The target is S-adenosylmethionine decarboxylase from the Patescibacteria group.

Target sequence: MKSPRYHVIVDLTHAKPDVIRDQSRLEQFLKDIVTRVEMKIISGPTAVQGVPENPGLSAFAVLDYSHAAVHTFTEHDEVMIDIFSCKPFDREKARQAVLETFATPESDVRSQEIWWQSQTV

Starting nanobody, numbered sequentially: QVQLQESGGGSVQPGGSLTLSCAASGYTGDIPRLGWFRQAPGKENEGVAAIYIEDDVATYADSVKGRFTISRDNAKDTVYLRMNSLKPEDTAIYYCASRVLDPTTGTSRTYWGQGTQVTVSS

Predicted starting complex, target first:
């Protein structure tokens, strides 16, 4: 069961307030980003409201090669996107989808990539 | 060092158009976000439009969406703000700004131009 792991996290500040508070917009975003990275949703997307102590929305989809998630933090207008895959995917297209959906002129974007391969013999 | 030079400001009647330009130079490290901010008298700076150079993505404040267009000239490191259907509330000093991320620390610094005045009055 040796497979590579590809994990991309994108954080964005000063995100569009109306988008990060709209469940339908988050579900549509997951459909869009999954298509851009050439994957398919096999379950979801499902959006849920977070707890009162950490207000925001979360949406999640199971993909043919793992998952995609988006979390919004409405006290500070922030969003985090998480894509995990056993298949390589185009991180630049993923980042572009995030910026097109959530960014304002004041947004900062940061992305982190983790690639991991099993070492078993 | 990053240097920013704005031009194109002026006076226009409501419904008119102006194009601002910003020549940028001196970048080191990551390709920056270039954008426009404005400050009206007695108000805080607000973001108007920005372009993420490497991603080729533009974003706008809701108050100007559909009326303003940000673009760039790759050959000249110049960013433009085309402003159509101008309103009195667009009156402000417009600043070109560049945000440069320090890849070592993950912190960012904003560089500002000197500003150019846009006045929209009847």
């Amino acid at each position: 069961m040796k497979s590579p792991r590809y994990h991309v996290i994108v954080d964005l500040t000063h995100a569009k307030p109306d988008v990060i508070r709209d469940q339908s917009r988050l579900e549509q975003f997951l459909k869009d980003i999954v298509t851009r990275v050439e994957m398919k949703i096999i379950s979801g997307p499902t959006a849920v409201q977070g707890v009162p102590e950490n207000p925001g929305l979360s949406a999640f989809a199971v993909l043919d090669y793992s998952h995609a998630a988006v979390h919004t933090f409405t006290e500070h207008d922030e969003v985090m996107i998480d894509i995990f895959s056993c298949k390589p995917f185009d991180r630049e297209k993923a980042r572009q989808a995030v910026l097109e959906t959530f960014a304002t002129p004041e947004s900062d974007v940061r992305s982190q990539e983790i690639w991991w391969q099993s070492q078993t013999v | 060092q990053v240097q920013l030079q704005e031009s194109g400001g002026g006076s226009v009647q409501p419904g008119g158009s102006l194009t601002l330009s910003c020549a940028a130079s001196g970048y080191t490290g990551d390709i920056p976000r270039l954008g426009w901010f404005r400050q009206a008298p007695g108000k805080e700076n607000e973001g108007v439009a920005a372009i993420y150079i490497e991603d080729d993505v533009a974003t706008y404040a809701d108050s100007v969406k559909g009326r303003f267009t940000i673009s760039r000239d790759n050959a000249k490191d110049t960013v433009y703000l085309r402003m159509n259907s101008l309103k009195p509330e667009d009156t402000a000093i417009y600043y070109c700004a560049s945000r440069v991320l320090d890849p070592t620390t993950g912190t960012s610094r904003t560089y500002w131009g000197q500003g150019t005045q846009v006045t929209v009055s009847s």

All structures here are predicted, and each outcome comes from comparing computed interface scores, not from measurement.

## Mutant 1

Binder R33 hydrogen-bonds to the target backbone at P105 and S107, while binder Y52 bonds to S107 and lies against L99, A103 and V109. What happens with R33T and Y52H?

Result: The mutant scores far below the starting design, with no reliable pose. Both side chains shrink, so they may fall short of their partners.

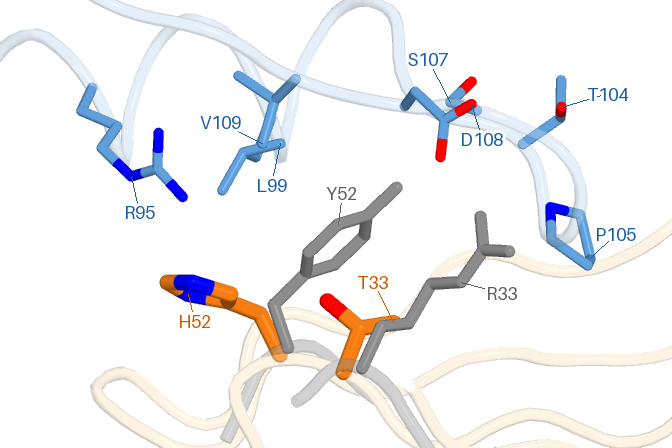
R33T and Y52H overlaid on the earlier pose, with old side chains gray, new ones orange and target residues, including L99, P105 and S107, blue. In every panel, a dashed line is a polar contact in that particular model; the description keeps to bonds found in a majority of the models.

## Mutant 2

Binder V57 touches target Q96 and E100 and shares L99 with Y52. How do Y52K and V57E fare?

Result: This pair is inferior by the score, and its placement is uncertain. Charges probably suit the nonpolar surface around target L99 poorly.

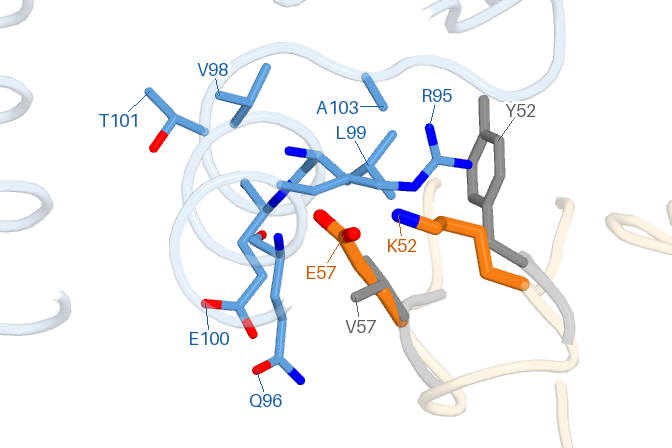
Y52K and V57E on the earlier pose, near target Q96, L99 and E100.

## Mutant 3

What if R33L alone replaces the arginine that bonds to the target loop at P105 and S107?

Result: Affinity is expected to fall sharply, and no dependable pose emerges. Leucine's side chain cannot donate hydrogen bonds, a likely reason.

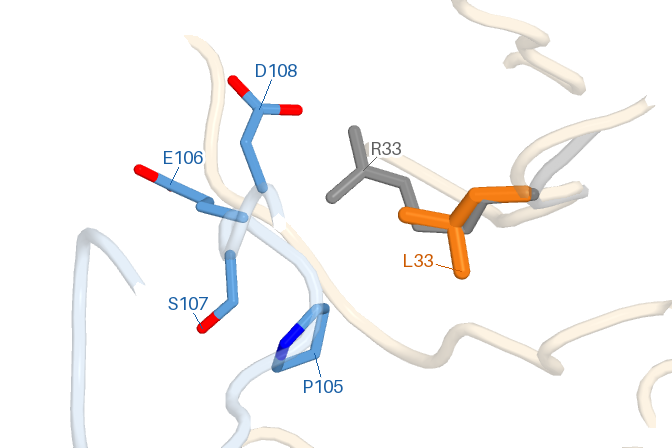
R33L on the earlier pose, beside target P105 to D108.

## Mutant 4

Binder E54, in CDR2, has no consistent target partner. What does reversing its charge with E54R do?

Result: It scores above the start and becomes the running best. R54 forms a salt bridge with target E113 and rests against R95, while binder R33 gains contact with E106. The bridge may outweigh repulsion from R95.

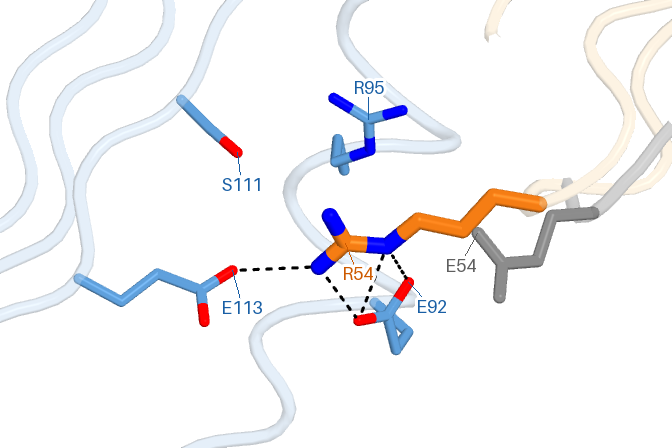
E54R with target R95 and E113.

## Mutant 5

Binder Y52 now covers target L99, A103, S107 and V109, bonding to the backbone of T104 and S107. What follows from Y52E?

Result: The mutant is far inferior by the score and cannot be placed reliably. Trading a ring for a charge probably spoils the hydrophobic packing.

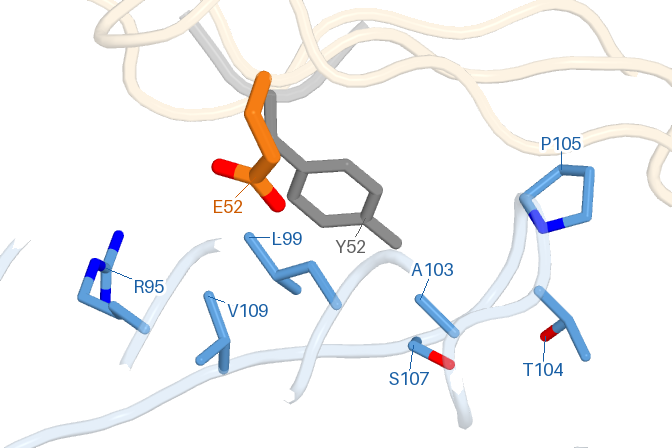
Y52E on the earlier pose, among target L99, A103 and V109.

## Mutant 6

Binder A50 sits against target P105, and binder R99 forms a salt bridge with D108. What do A50M and R99Y bring?

Result: Together they score far below the running best, leaving the pose unresolved. Crowding at P105, loss of the bridge, or both could be responsible.

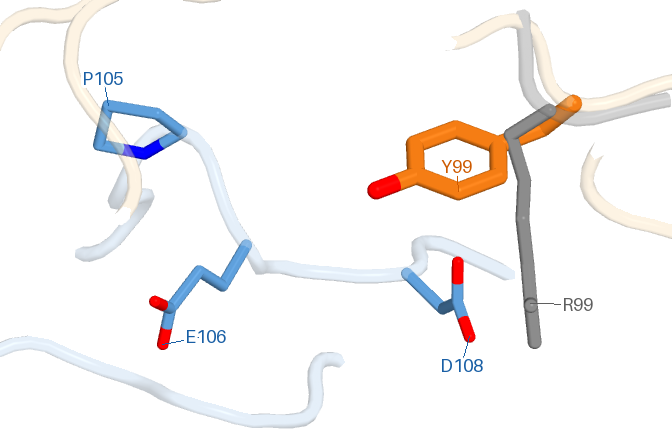
R99Y on the earlier pose, with target P105, E106 and D108.

## Mutant 7

Binder R33 now bonds along target P105 to S107 and pairs with D108; A50 meets P105, and V57 meets the target helix. What about R33H, A50S and V57S?

Result: A large reduction in affinity is expected, and no clear pose appears. Losing R33 could suffice, so we learn little about the serines.

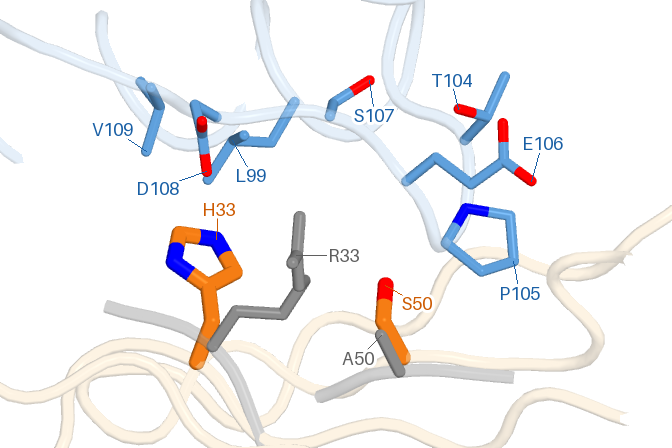
R33H and A50S on the earlier pose, near target P105 to D108.

## Mutant 8

Binder T59 lies along target A103 to P105, bonding to the A103 backbone, and binder R99 pairs with D108. Where do T59Y and R99E lead?

Result: The mutant scores below the running best. It docks differently, with Y59 against target R36 and E99 bridging to R95. Tyrosine's bulk or repulsion from D108 may disfavor the original arrangement.

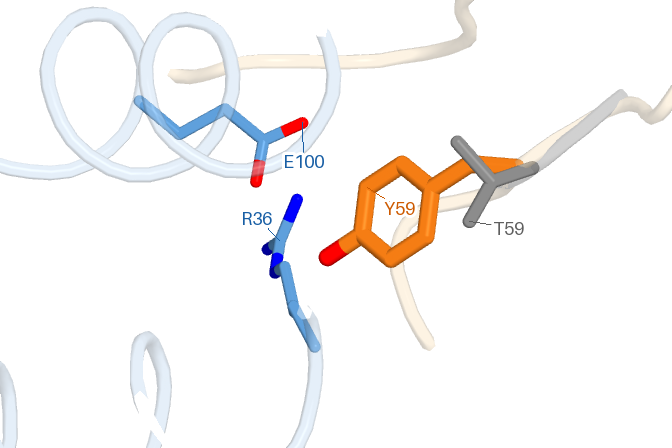
T59Y with target R36 and E100, the old binder overlaid on the new pose.

## Mutant 9

Binder R33 holds the target loop, Y52 covers the L99 patch, and T107 grazes target R110. How do R33Y, Y52M and T107W compare?

Result: They are far inferior by the score, with no trustworthy pose. Bulk apparently cannot replace the arginine's bonds and the ring's fit, though the effects are not separated.

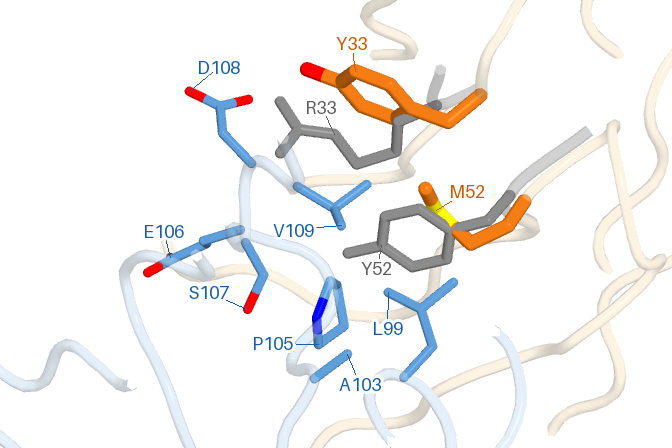
R33Y and Y52M on the earlier pose, near target L99, P105 and D108.

## Mutant 10

The backbone of binder G106, in CDR3, hydrogen-bonds to target R110. Does G106K change things?

Result: It scores about level with the running best and is not kept. K106 only brushes R110, suggesting that the bond matters little.

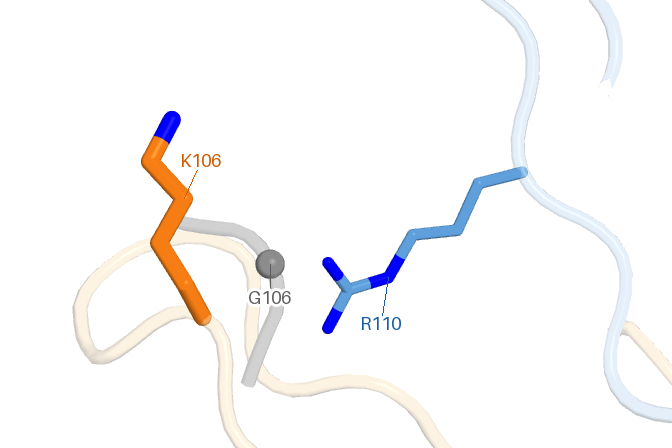
G106K beside target R110.

## Mutant 11

Binder Y52 combines packing with bonds to the target backbone, while D55 forms a salt bridge with target R95 and contacts Q96 and L99. What do Y52F and D55E do?

Result: They are expected to enhance affinity, and both enter the running best. F52 keeps the packing without the hydrogen bonds, so the hydroxyl looks dispensable. The longer E55 keeps the bridge and adds packing against Q96, although it nears the like-charged target E92. Binder R33 loses its bonds to E106 and D108, and R54 its packing against R95. Neither mutation can be credited alone.

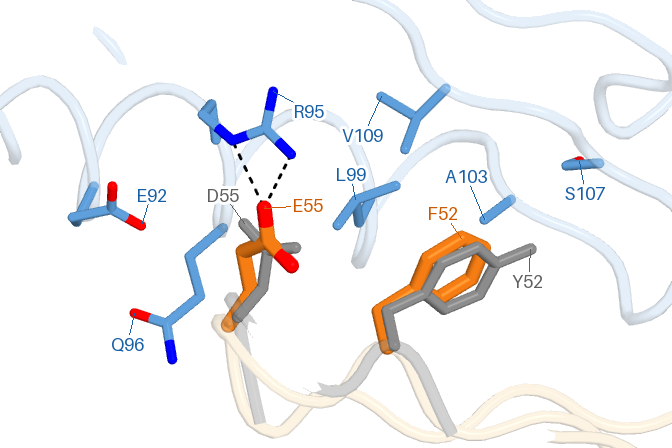
Y52F and D55E with target R95, Q96, L99 and V109.

## Mutant 12

Binder R33 still bonds to target P105 and S107, and F52 covers the L99 patch. What comes of R33A and F52T?

Result: The pair scores far below the running best and finds no convincing pose. Such short side chains probably give up both sets of contacts.

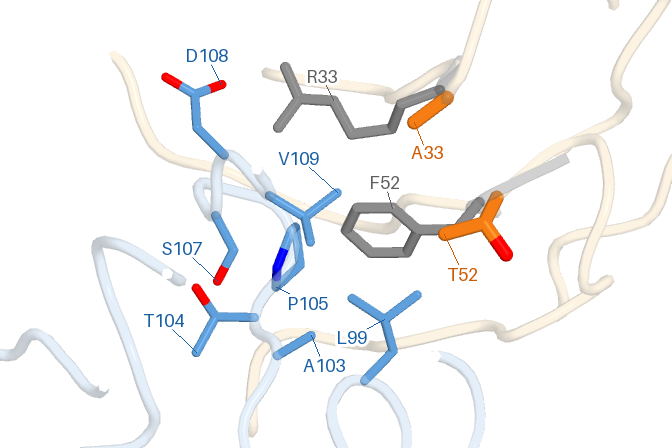
R33A and F52T on the earlier pose, near target L99, P105 and S107.

## Mutant 13

Binder A58 has no stable target contact, L101 leans on target R110, and S108 hydrogen-bonds to target D108. What if we make A58G, L101F and S108F?

Result: Predicted affinity is essentially unchanged, and the running best stands. Both phenylalanines meet R110, and F108 also lies against D108, perhaps offsetting the lost bond.

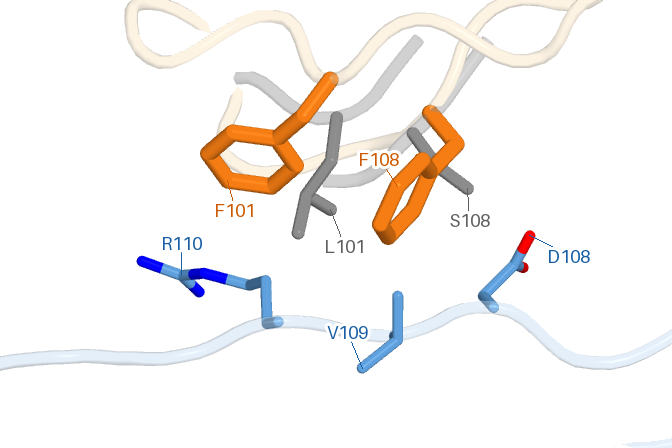
L101F and S108F with target D108 to R110.

## Mutant 14

What does L101F do by itself, replacing the leucine beside target R110?

Result: The score is about the same, and the mutation is dropped. F101 makes no lasting contact, so this position seems to contribute little.

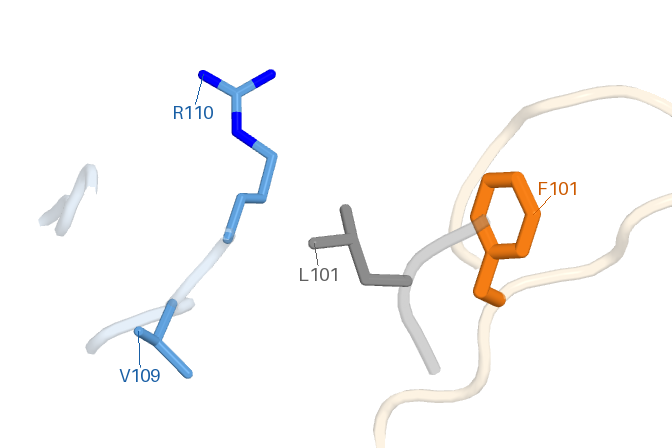
L101F with target V109 and R110.

## Mutant 15

Binder S108 bonds to target D108, whereas binder A58 and R109 lack regular partners. How do A58G, S108F and R109S perform?

Result: This mutant is superior by the score and becomes the running best. F108 again meets target D108 and R110. Binder R33 regains its bonds to E106 and D108 and touches P105, while binder R99 loses packing against D108. Comparison with mutant 13 suggests a role for R109S, but S109 has no steady contact to explain it.

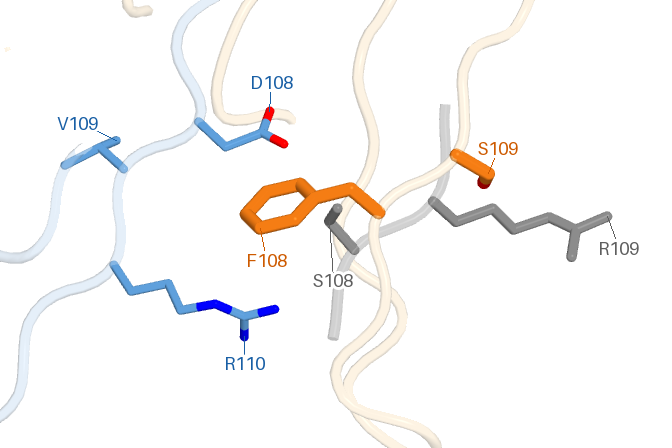
S108F and R109S with target D108 to R110.

## Mutant 16

Binder F52 spans target L99, A103, S107 and V109, and L101 now skims R110. What is the effect of F52L and L101Y?

Result: They are expected to reduce affinity greatly. L52 reaches only L99 and V109, Y101 has no firm partner, and binder T59 shifts its bond from A103 to T104. Since position 101 tolerates phenylalanine, losing the ring at 52 is the likelier cause.

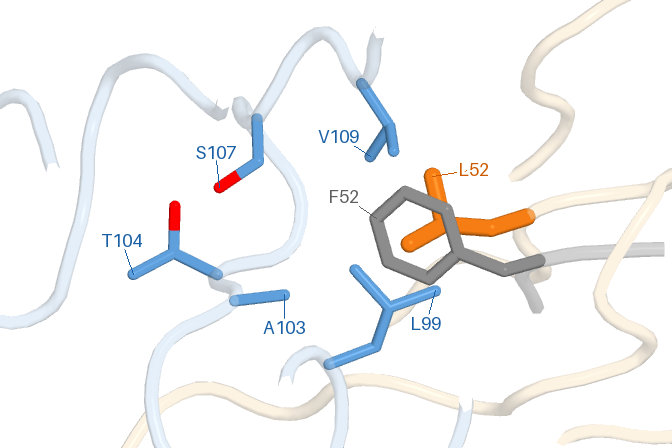
F52L among target L99, A103, S107 and V109.

## Mutant 17

Binder R54 sits near target R95, T59 bonds to A103, and G106 bonds to R110. How do R54S, T59Y and G106Q turn out?

Result: They score far below the running best. S54 hydrogen-bonds to R95, but the bonds to A103 and R110 vanish, and binder E55 and V57 lose contacts with Q96. Y59, now against L99 and A103, may wedge CDR2 away from the helix.

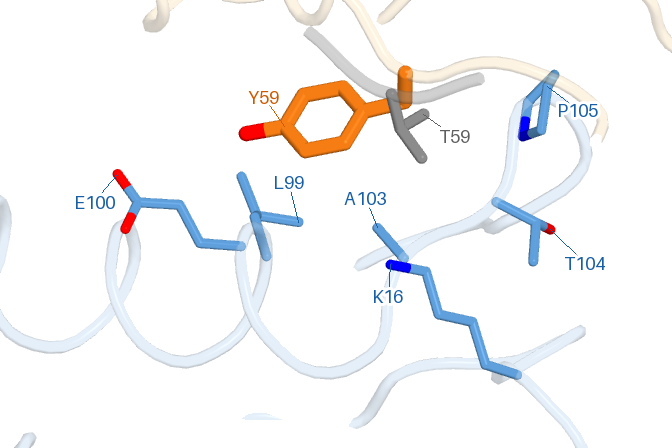
T59Y with target L99 and A103 to P105.

## Mutant 18

Binder A50 meets target P105, R54 neighbors R95, and F108 covers D108 and R110. What happens with A50G, R54K and F108V?

Result: The combination is inferior by the score. K54 touches target E92, but G50 scarcely reaches P105, V108 disengages, and binder R33 loses some loop contacts. Reduced packing is a plausible cause.

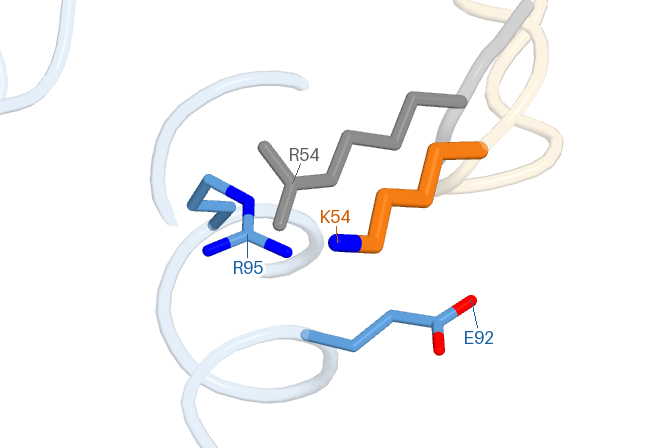
R54K with target E92 and R95.

## What this target wants

Mutant 15 is the overall best and scores far above the start. It carries Y52F, E54R, D55E, A58G, S108F and R109S.

Final sequence: QVQLQESGGGSVQPGGSLTLSCAASGYTGDIPRLGWFRQAPGKENEGVAAIFIREDVGTYADSVKGRFTISRDNAKDTVYLRMNSLKPEDTAIYYCASRVLDPTTGTFSTYWGQGTQVTVSS

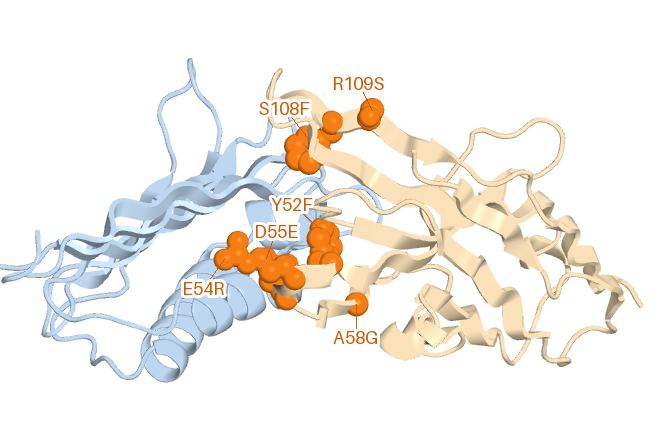
The final complex, with the target pale blue, the binder pale orange and mutated side chains as orange spheres.

The predictions favor arginine at binder position 33, bonding to the target loop from P105 to D108, and an aromatic ring at 52, phenylalanine or tyrosine, over target L99, A103 and V109. Around these, the best design keeps small A50 and T59 against the loop, V57 and an acidic residue 55 against the helix, and R99 paired with target D108, though none is tested alone.

Arginine is favored over glutamate at 54, even though its bridge to target E113 does not persist. F108 adds packing, with a predicted gain only in combination, while binder positions 101 and 106 tolerate the single mutations tried. The predictions argue against replacing R33 or putting a charged or smaller side chain at 52 and, less firmly, against tyrosine at 59 or removing the positive charge at 99.